Substitutions in a nanobody against an FAD-binding FR-type domain

The target is an FAD-binding FR-type domain-containing protein from Acidimicrobiia, possibly just one domain of it: MADDDDLKARLLAVRKPPPAFEEVRVAEHVELTSRMLRVTLEGDVLRRIEIDQPAMSVRFVVPWPGDELELPEWNGNEFLLADGSRPALRTFTPLRHDAASGRLDLEIVRHEGGAVSNWAETAARGSAAALSGPGVGYEFPADASRLLVFGDETALPAVGQLIDMAPADLVLDIHAEVIRADARLDLGARLIDSVTWYETPSGATPGGRLADRMGELDELPGDTHVWAAGEASSVQRIRNHLFKSLGVERSRGTVRGYWKPARH

The starting binder is a nanobody (VHH) of 118 residues: EVQLVESGGGLVQPGGSLTLSCAASGFTFGKLAMAWYRQAPGKKRELVALIARGGATNYMDSVKGRFTISRDNAKNSVYLQMNSLRAEDTAVYYCARRYWYGGEVDSWGQGTLVTVSS

Computed backbone of the complex, before any changes:
Amino acid sequence: MADDDDLKARLLAVRKPPPAFEEVRVAEHVELTSRMLRVTLEGDVLRRIEIDQPAMSVRFVVPWPGDELELPEWNGNEFLLADGSRPALRTFTPLRHDAASGRLDLEIVRHEGGAVSNWAETAARGSAAALSGPGVGYEFPADASRLLVFGDETALPAVGQLIDMAPADLVLDIHAEVIRADARLDLGARLIDSVTWYETPSGATPGGRLADRMGELDELPGDTHVWAAGEASSVQRIRNHLFKSLGVERSRGTVRGYWKPARH
Amino acid sequence: EVQLVESGGGLVQPGGSLTLSCAASGFTFGKLAMAWYRQAPGKKRELVALIARGGATNYMDSVKGRFTISRDNAKNSVYLQMNSLRAEDTAVYYCARRYWYGGEVDSWGQGTLVTVSS
């Protein structure tokens, strides 16, 4: 009879850590809108990864102001710098990946107080950063006829990928929140899809309107799955309503936090 | 190297039909949206038809019901079936690969001329 230590060691041996961070450099930096910056990254790691699902994610690390880039390491629970402090780290949707040239785009929402967004404002060609990933993307359910989608500004690139790759008979019911109308993006919605736009109330954290909309649902029809991403507390409200208040099976919902407001 | 090679253009009478073909190479064809654009003399290049990786299609208003875009990922090819052709459809037609989100063209073909003349 194998003892508990031997079984635990076997289970730990099959568990995969997240990919290590590898260095990349800025190739191009472009303002898309008053709310969105595009950073093109290049690096050898980008020749080796595959971006083949919608809503995949990469972890992106930049140096803290005044520091040189340091690659954080996984400690079994989180990525930390050598001194035990947390890196300036955000999760992004990998866009426009080209393995042949070793390039990848990120679209970074501009907001005051965010370490990555502040870095992106002044990043120049050759600026060093690091990536880990990609994480697993979204797999469309075979048993759904409708996908209810909630996304704030940080999730709009992923929503665009969901539309691009959705099966022809899967209807996307999209709820998108932006801080103002000029932050709306052309998501490329199909004829069968619907998009409802919400504006964040002045002074409020983004995502509250999405969480309120989910909270108004008394049930989720059996042919419907949910995809939600954005600010951590708002998507936690969505998660709680979906899985606790409505009692929907976990397999029918994907809910991811992409960011948290800076603390002051 | 990415290559997009159009064929099937030519002279046709109004009300006639043509099928344009685009053979693609040098990339993983099924990872991008594909499109047909056209450019009449003295005009800006305009989107005619777009087909997503998942098979959804979009058309400019003036060609809806007359034109059909399709793709064959096994043959790395995209097609434009053009029916009920009109004089205003006269243009050079370009195959393009692009991203669905953001609308940016990554690569263009060389073009094939379609002339609709009575």
């Amino acid at each position: 009879m194998a003892d508990d230590d031997d079984l635990k060691a076997r289970l730990l041996a099959v568990r995969k850590p997240p990919p290590a961070f590898e260095e990349v450099r800025v190739a191009e930096h472009v303002e898309l809108t008053s709310r969105m910056l595009r950073v093109t990254l290049e690096g050898d790691v980008l020749r080796r990864i595959e971006i083949d699902q919608p809503a995949m994610s990469v972890r992106f690390v930049v140096p803290w102001p005044g520091d040189e880039l340091e690659l954080p390491e996984w400690n079994g629970n989180e990525f930390l710098l050598a001194d035990g402090s947390r890196p300036a780290l955000r999760t992004f949707t990998p866009l426009r990946h080209d393995a042949a040239s070793g390039r990848l785009d990120l679209e970074i929402v501009r907001h005051e107080g965010g370490a990555v967004s502040n870095w992106a404002e002044t990043a120049a060609r050759g600026s060093a950063a690091a990536l880990s990933g990609p994480g697993v993307g979204y797999e469309f359910p075979a048993d759904a006829s409708r996908l209810l989608v909630f996304g704030d500004e940080t999730a709009l690139p992923a929503v665009g990928q969901l539309i691009d790759m959705a099966p022809a008979d899967l209807v996307l019911d999209i709820h998108a929140e932006v801080i103002r109308a000029d932050a709306r993006l052309d998501l490329g919605a199909r004829l069968i899809d619907s998009v409802t736009w919400y504006e964040t109330p002045s002074g409020a954290t983004p995502g509250g309107r999405l969480a309120d909309r989910m909270g108004e649902l008394d049930e989720l029809p059996g042919d419907t799955h949910v995809w939600a991403a954005g600010e951590a507390s708002s998507v936690q409200r969505i998660r709680n309503h979906l899985f606790k208040s409505l009692g929907v099976e976990r397999s029918r919902g994907t809910v991811r936090g992409y960011w948290k407001p800076a603390r002051h | 190297e990415v290559q997009l090679v159009e064929s099937g253009g030519g002279l046709v009478q109004p009300g006639g039909s043509l099928t344009l073909s685009c053979a693609a190479s040098g990339f993983t064809f099924g990872k991008l949206a594909m499109a047909w654009y056209r450019q009449a003399p003295g005009k800006k290049r305009e989107l005619v038809a777009l087909i997503a990786r998942g098979g959804a299609t979009n058309y400019m208003d003036s060609v809806k019901g007359r034109f059909t875009i399709s793709r064959d990922n096994a043959k790395n090819s995209v097609y434009l079936q053009m029916n009920s052709l009109r004089a205003e459809d006269t243009a050079v037609y370009y195959c393009a690969r692009r991203y669905w989100y953001g609308g940016e063209v990554d690569s263009w073909g060389q073009g094939t001329l379609v002339t609709v003349s009575s």

Residues are numbered sequentially along each chain, without an antibody numbering scheme. All structures and changes in binding described here are computer predictions, and none is a laboratory measurement.

The site spans a target helix carrying Pro157, Gly160 and Asp164, strands carrying Arg38 and Glu107, and loops around Arg96 and Leu185 to Arg190. The starting binder meets the helix end near target Asp164 with CDR2, while CDR3 reaches across helix, strands and loops. Each candidate makes substitutions in the running best, initially the starting binder, and is ranked against it.

1. Gly54Val, in CDR2, comes out far behind in the prediction. Binder Gly54 forms a backbone-to-backbone hydrogen bond with target Asp164, whereas the valine variant cannot be placed reliably. Glycine takes little room and allows unusual backbone angles, and this close approach may need either property.

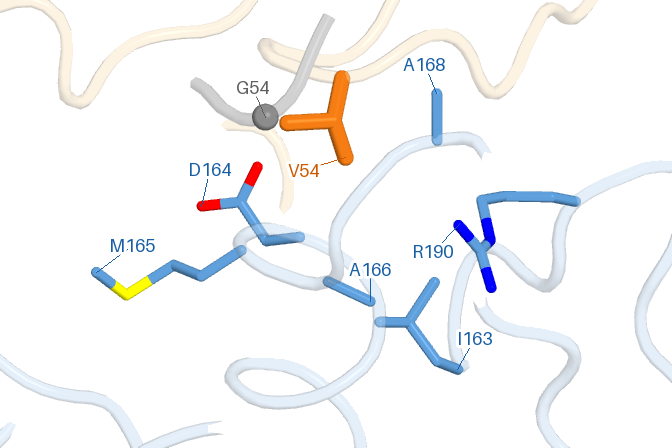
Gly54Val is shown with the old residue in gray, the new one in orange and target residues, including Asp164, Met165 and Ala166, in blue. In every panel, a dashed line is a polar contact in that particular model; the text goes by what most predictions agree on, which may be fewer bonds.

2. Tyr101Ile, in CDR3, also falls far behind. The tyrosine lies against target Leu95, Pro157, Gly160 and Leu185 and hydrogen bonds to target Glu107. With isoleucine, no dependable complex emerges. Hydrophobicity alone seems insufficient where tyrosine offers a long, flat ring with a polar tip.

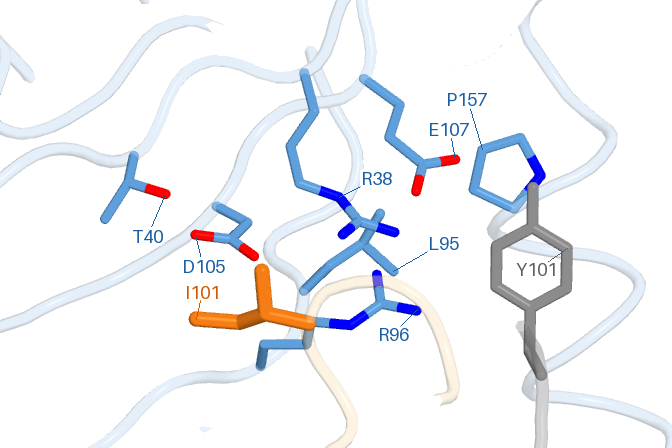
Tyr101Ile is laid onto the earlier design's pose, near target Leu95, Glu107 and Pro157.

3. With Arg53His, in CDR2, the candidate ranks far behind the running best. Binder Arg53 rests against target Asp164 and Met165, and its backbone hydrogen bonds to that aspartate. The histidine variant has an uncertain placement. Histidine has the same backbone groups, so the loss probably reflects arginine's reach or positive charge.

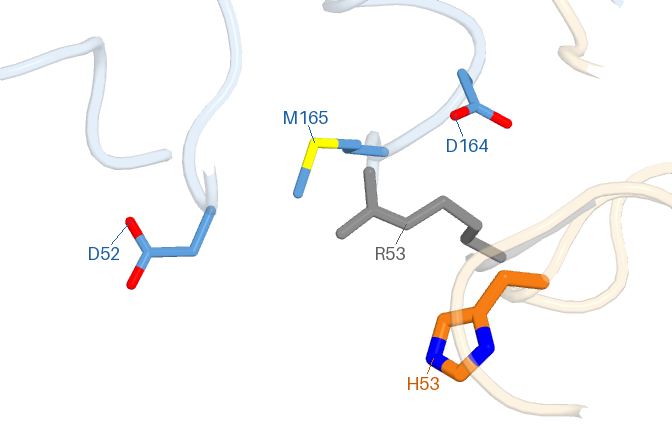
Arg53His appears with target Asp52, Asp164 and Met165.

4. Tyr101Ala comes out far behind in the prediction. A methyl group can neither span the space between target Leu95 and Pro157 nor hydrogen bond to target Glu107, and the binder finds no convincing position. Together with isoleucine, this suggests a need for the ring, the hydroxyl or both.

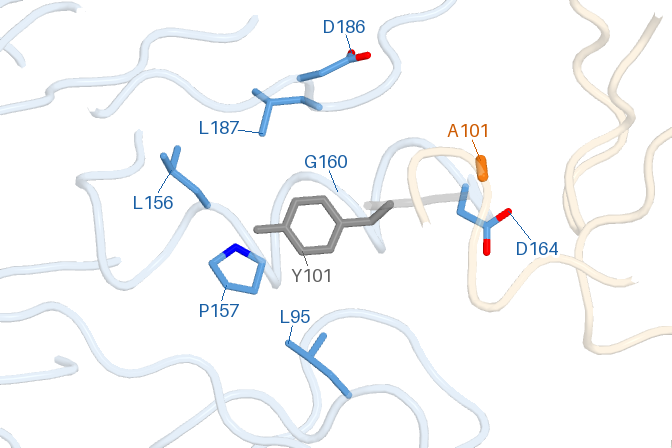
Tyr101Ala is overlaid on the earlier design's pose, among target Leu95, Pro157 and Gly160.

5. Tyr99Asp, in CDR3, puts the candidate far behind. The tyrosine leans on target Arg96, and without it the modelled complex is unreliable. An acid might seem a natural partner for arginine, but aspartate is short and lacks the broad face that an aromatic ring can lay against that side chain.

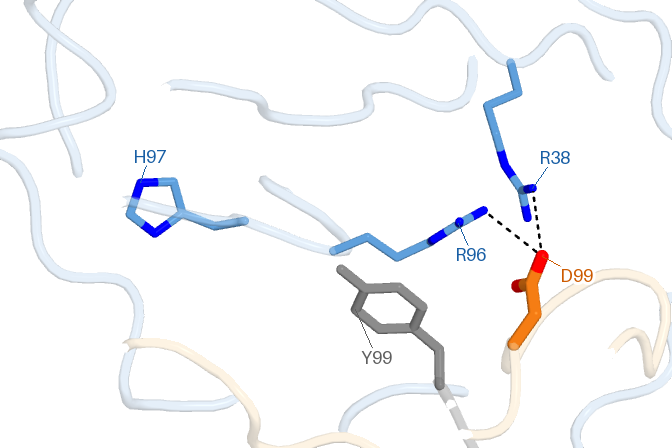
Tyr99Asp is shown beside target Arg38, Arg96 and His97.

6. The prediction places Trp100Pro, in CDR3, far behind. Tryptophan touches target Ile163, Asp164 and Gly188 and hydrogen bonds to the backbone of that glycine. The proline variant has no well-defined binding position. Proline restricts the backbone and removes its amide hydrogen, which may distort the loop between binder Tyr99 and Tyr101.

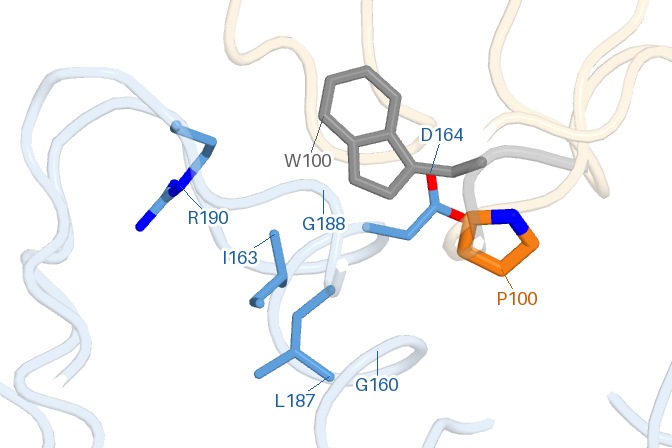
Trp100Pro is drawn with target Ile163, Asp164 and Gly188.

7. Gly54Ala ends up far behind the running best. The arrangement that includes the backbone hydrogen bond to target Asp164 is no longer predicted with confidence. Even an added methyl group is costly, which strengthens the inference that this part of CDR2 needs glycine.

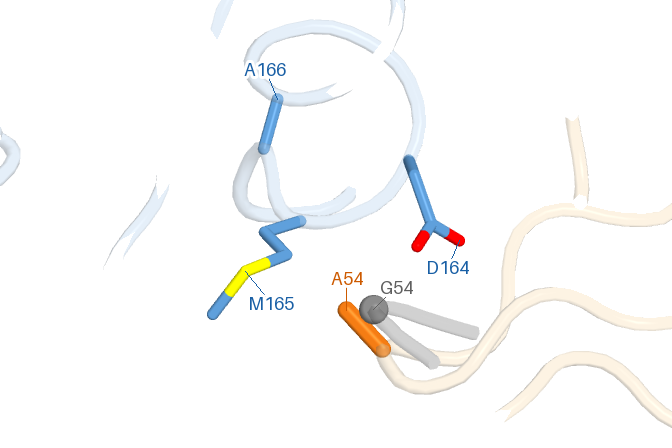
Gly54Ala is laid onto the earlier design's pose, next to target Asp164, Met165 and Ala166.

8. Gly54Tyr/Tyr99Gln comes out far behind in the prediction. It replaces both the glycine bonded to target Asp164 and the ring against target Arg96, leaving no trustworthy complex. The other results at binder position 54 make tyrosine a plausible culprit, but the two effects cannot be separated.

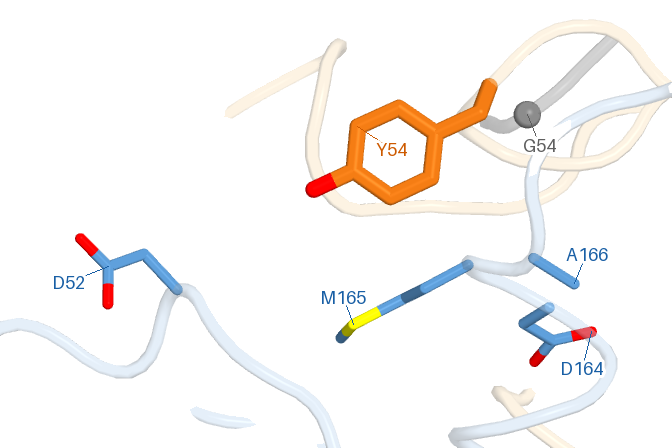
Gly54Tyr is shown with target Asp52, Asp164 and Met165.

9. Tyr99Glu likewise lands far behind. The ring's contact with target Arg96 gives way to an uncertain placement. Glutamate reaches farther than aspartate yet also fares poorly, so negative charge appears to be no substitute for the tyrosine's surface.

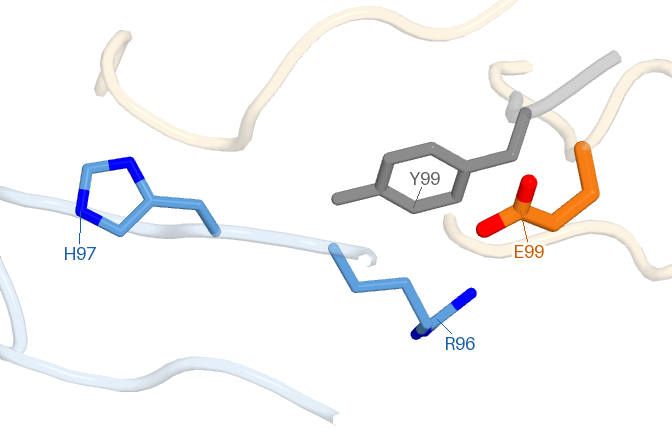
Tyr99Glu appears beside target Arg96 and His97.

10. With Tyr99His/Gly102Thr, both in CDR3, the candidate is far behind in the prediction. Binder Tyr99 contacts target Arg96, while binder Gly102 has no consistent partner, and the new pair cannot be positioned reliably. Histidine's smaller, more polar ring may serve poorly, or the branched threonine may strain the loop, but neither is tested alone.

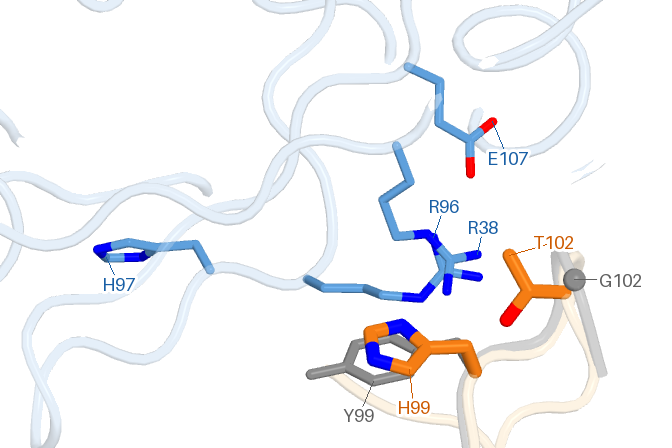
Tyr99His/Gly102Thr is overlaid on the earlier design's pose, near target Arg38, Arg96 and Glu107.

11. Lys31Phe, in CDR1, comes out behind. The lysine only grazes target Ile51, yet the phenylalanine variant has no dependable placement. So slight a contact does not explain the result, although a positive charge may suit the flanking target acids Glu50 and Asp52. The starting binder remains the running best.

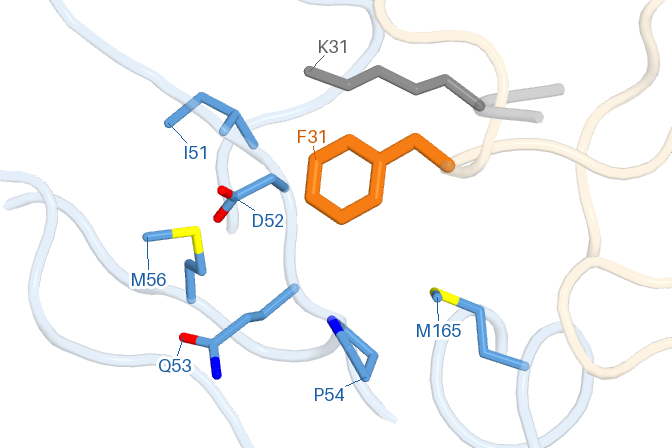
Lys31Phe is drawn with target Ile51, Asp52 and Met165.

12. Ala33Ser/Gly102Leu, in CDR1 and CDR3, comes out ahead in the prediction, and both substitutions are carried forward. Neither old residue touches the target consistently. Now serine hydrogen bonds to target Asp164, leucine lies against target Leu185, and binder Arg53 gains a backbone-to-backbone hydrogen bond with target Asp164. A hydroxyl suits a carboxylate and two leucines can bury nonpolar surface together, so either change could contribute.

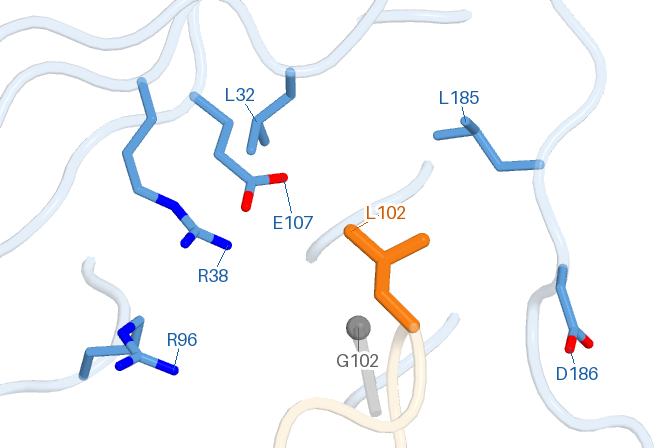
Gly102Leu is shown among target Leu32, Leu185 and Asp186.

13. Trp100Val moves ahead and becomes the running best. Valine keeps the contacts with target Asp164 and Gly188 but gives up target Ile163 and the hydrogen bond to the glycine. Meanwhile, binder Tyr101 gains contact with target Leu156. The smaller side chain may let the loop settle better, which suggests that proline's problem lies in its backbone constraints more than in the missing indole.

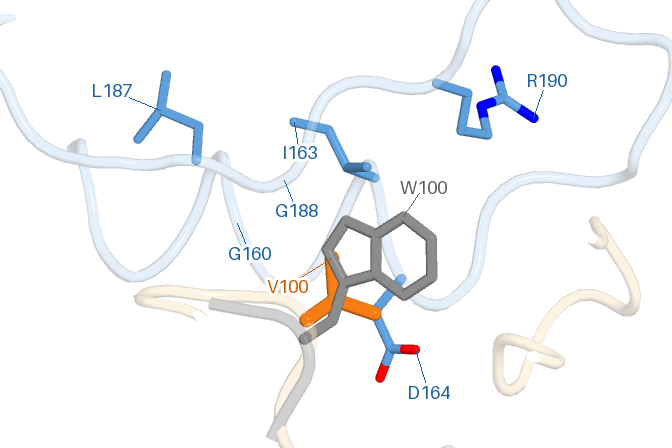
Trp100Val appears with target Ile163, Asp164 and Gly188.

14. Gly103Asp, in CDR3, falls behind in the prediction and is not kept. Glycine just brushes target Asp186, whereas aspartate brings a second negative charge close to it. Repulsion between the carboxylates is the likely cost.

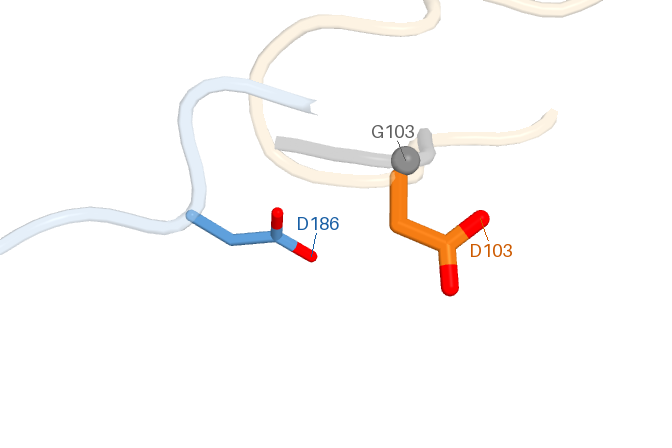
Gly103Asp is shown next to target Asp186.

15. Arg98Tyr, in CDR3, comes out far ahead and is carried forward. The arginine has no consistent target contact, and tyrosine only skims target Arg190. More changes elsewhere: binder Leu47, in the framework, and Leu50, in CDR2, now meet target Arg190, and Leu50 also reaches target Leu191, while binder Val100 leaves target Gly188. The benefit is probably indirect. Removing a positive charge near target Arg190 may allow that loop to rest against the binder's leucines.

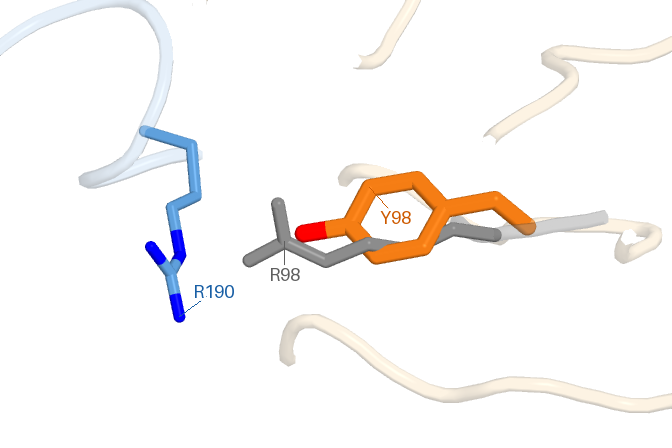
Arg98Tyr is drawn beside target Arg190.

16. Leu102Gly, which restores the starting residue, drops far behind in the prediction, so leucine stays. The backbone hydrogen bond with target Asp186 survives, but the contact with target Leu185 disappears. Binder Leu47 and Leu50 also lose their contacts with the target's Arg190 and Leu191 loop, although binder Ala56 regains target Arg190 and binder Val100 regains target Gly188. This candidate isolates the value of Leu102 in the present background, where its side chain seems to steady the wider interface.

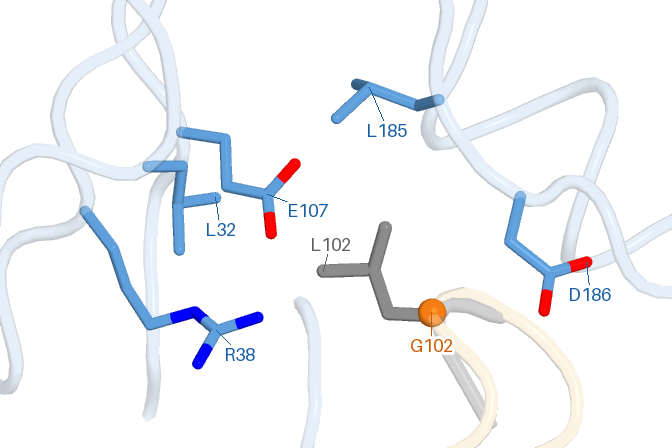
Leu102Gly appears among target Leu32, Leu185 and Asp186.

The best design overall is candidate 15, which carries Ala33Ser/Arg98Tyr/Trp100Val/Gly102Leu. It comes out far ahead of the starting binder in the prediction, and its interface is modelled with confidence.

Its sequence is: EVQLVESGGGLVQPGGSLTLSCAASGFTFGKLSMAWYRQAPGKKRELVALIARGGATNYMDSVKGRFTISRDNAKNSVYLQMNSLRAEDTAVYYCARYYVYLGEVDSWGQGTLVTVSS

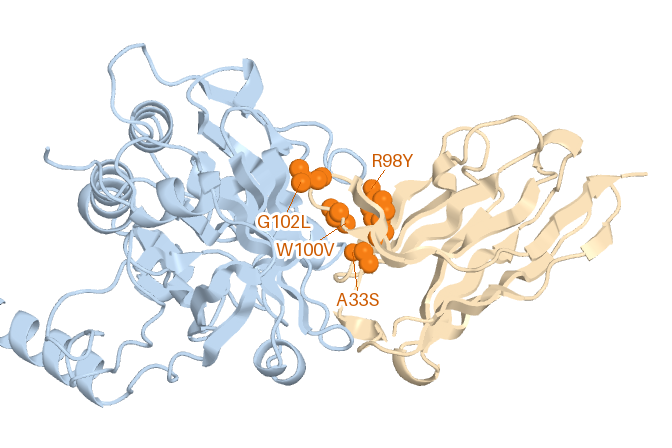
The whole final complex is shown with the target in pale blue, the binder in pale orange and the side chains that differ from the start as orange spheres.

The predictions favor a binder that fits closely around target Asp164, using the backbones of binder Arg53 and Gly54. Position 53 prefers the long, basic arginine to histidine, and position 54 prefers no side chain at all. Binder Ser33 adds a hydrogen bond to the same aspartate, though its separate worth is untested.

In CDR3, they favor Tyr99 against target Arg96, a compact Val100, Tyr101 between the target helix and Glu107, and a hydrophobic Leu102 against target Leu185. Tyrosine is preferred to arginine at binder position 98, with binder Leu47 and Leu50 meeting the target's Arg190 loop. Salt bridges complete the modelled interface, joining binder Lys31 to target Glu50, binder Glu104 to target Arg38 and Arg96, and binder Asp106 to target Arg96, although neither binder acid is varied here.

For predicted binding, the things to avoid in the binder are a side chain at 54, an acid at 99 or 103, proline at 100, a smaller aliphatic residue at 101, glycine at 102 and phenylalanine in place of Lys31.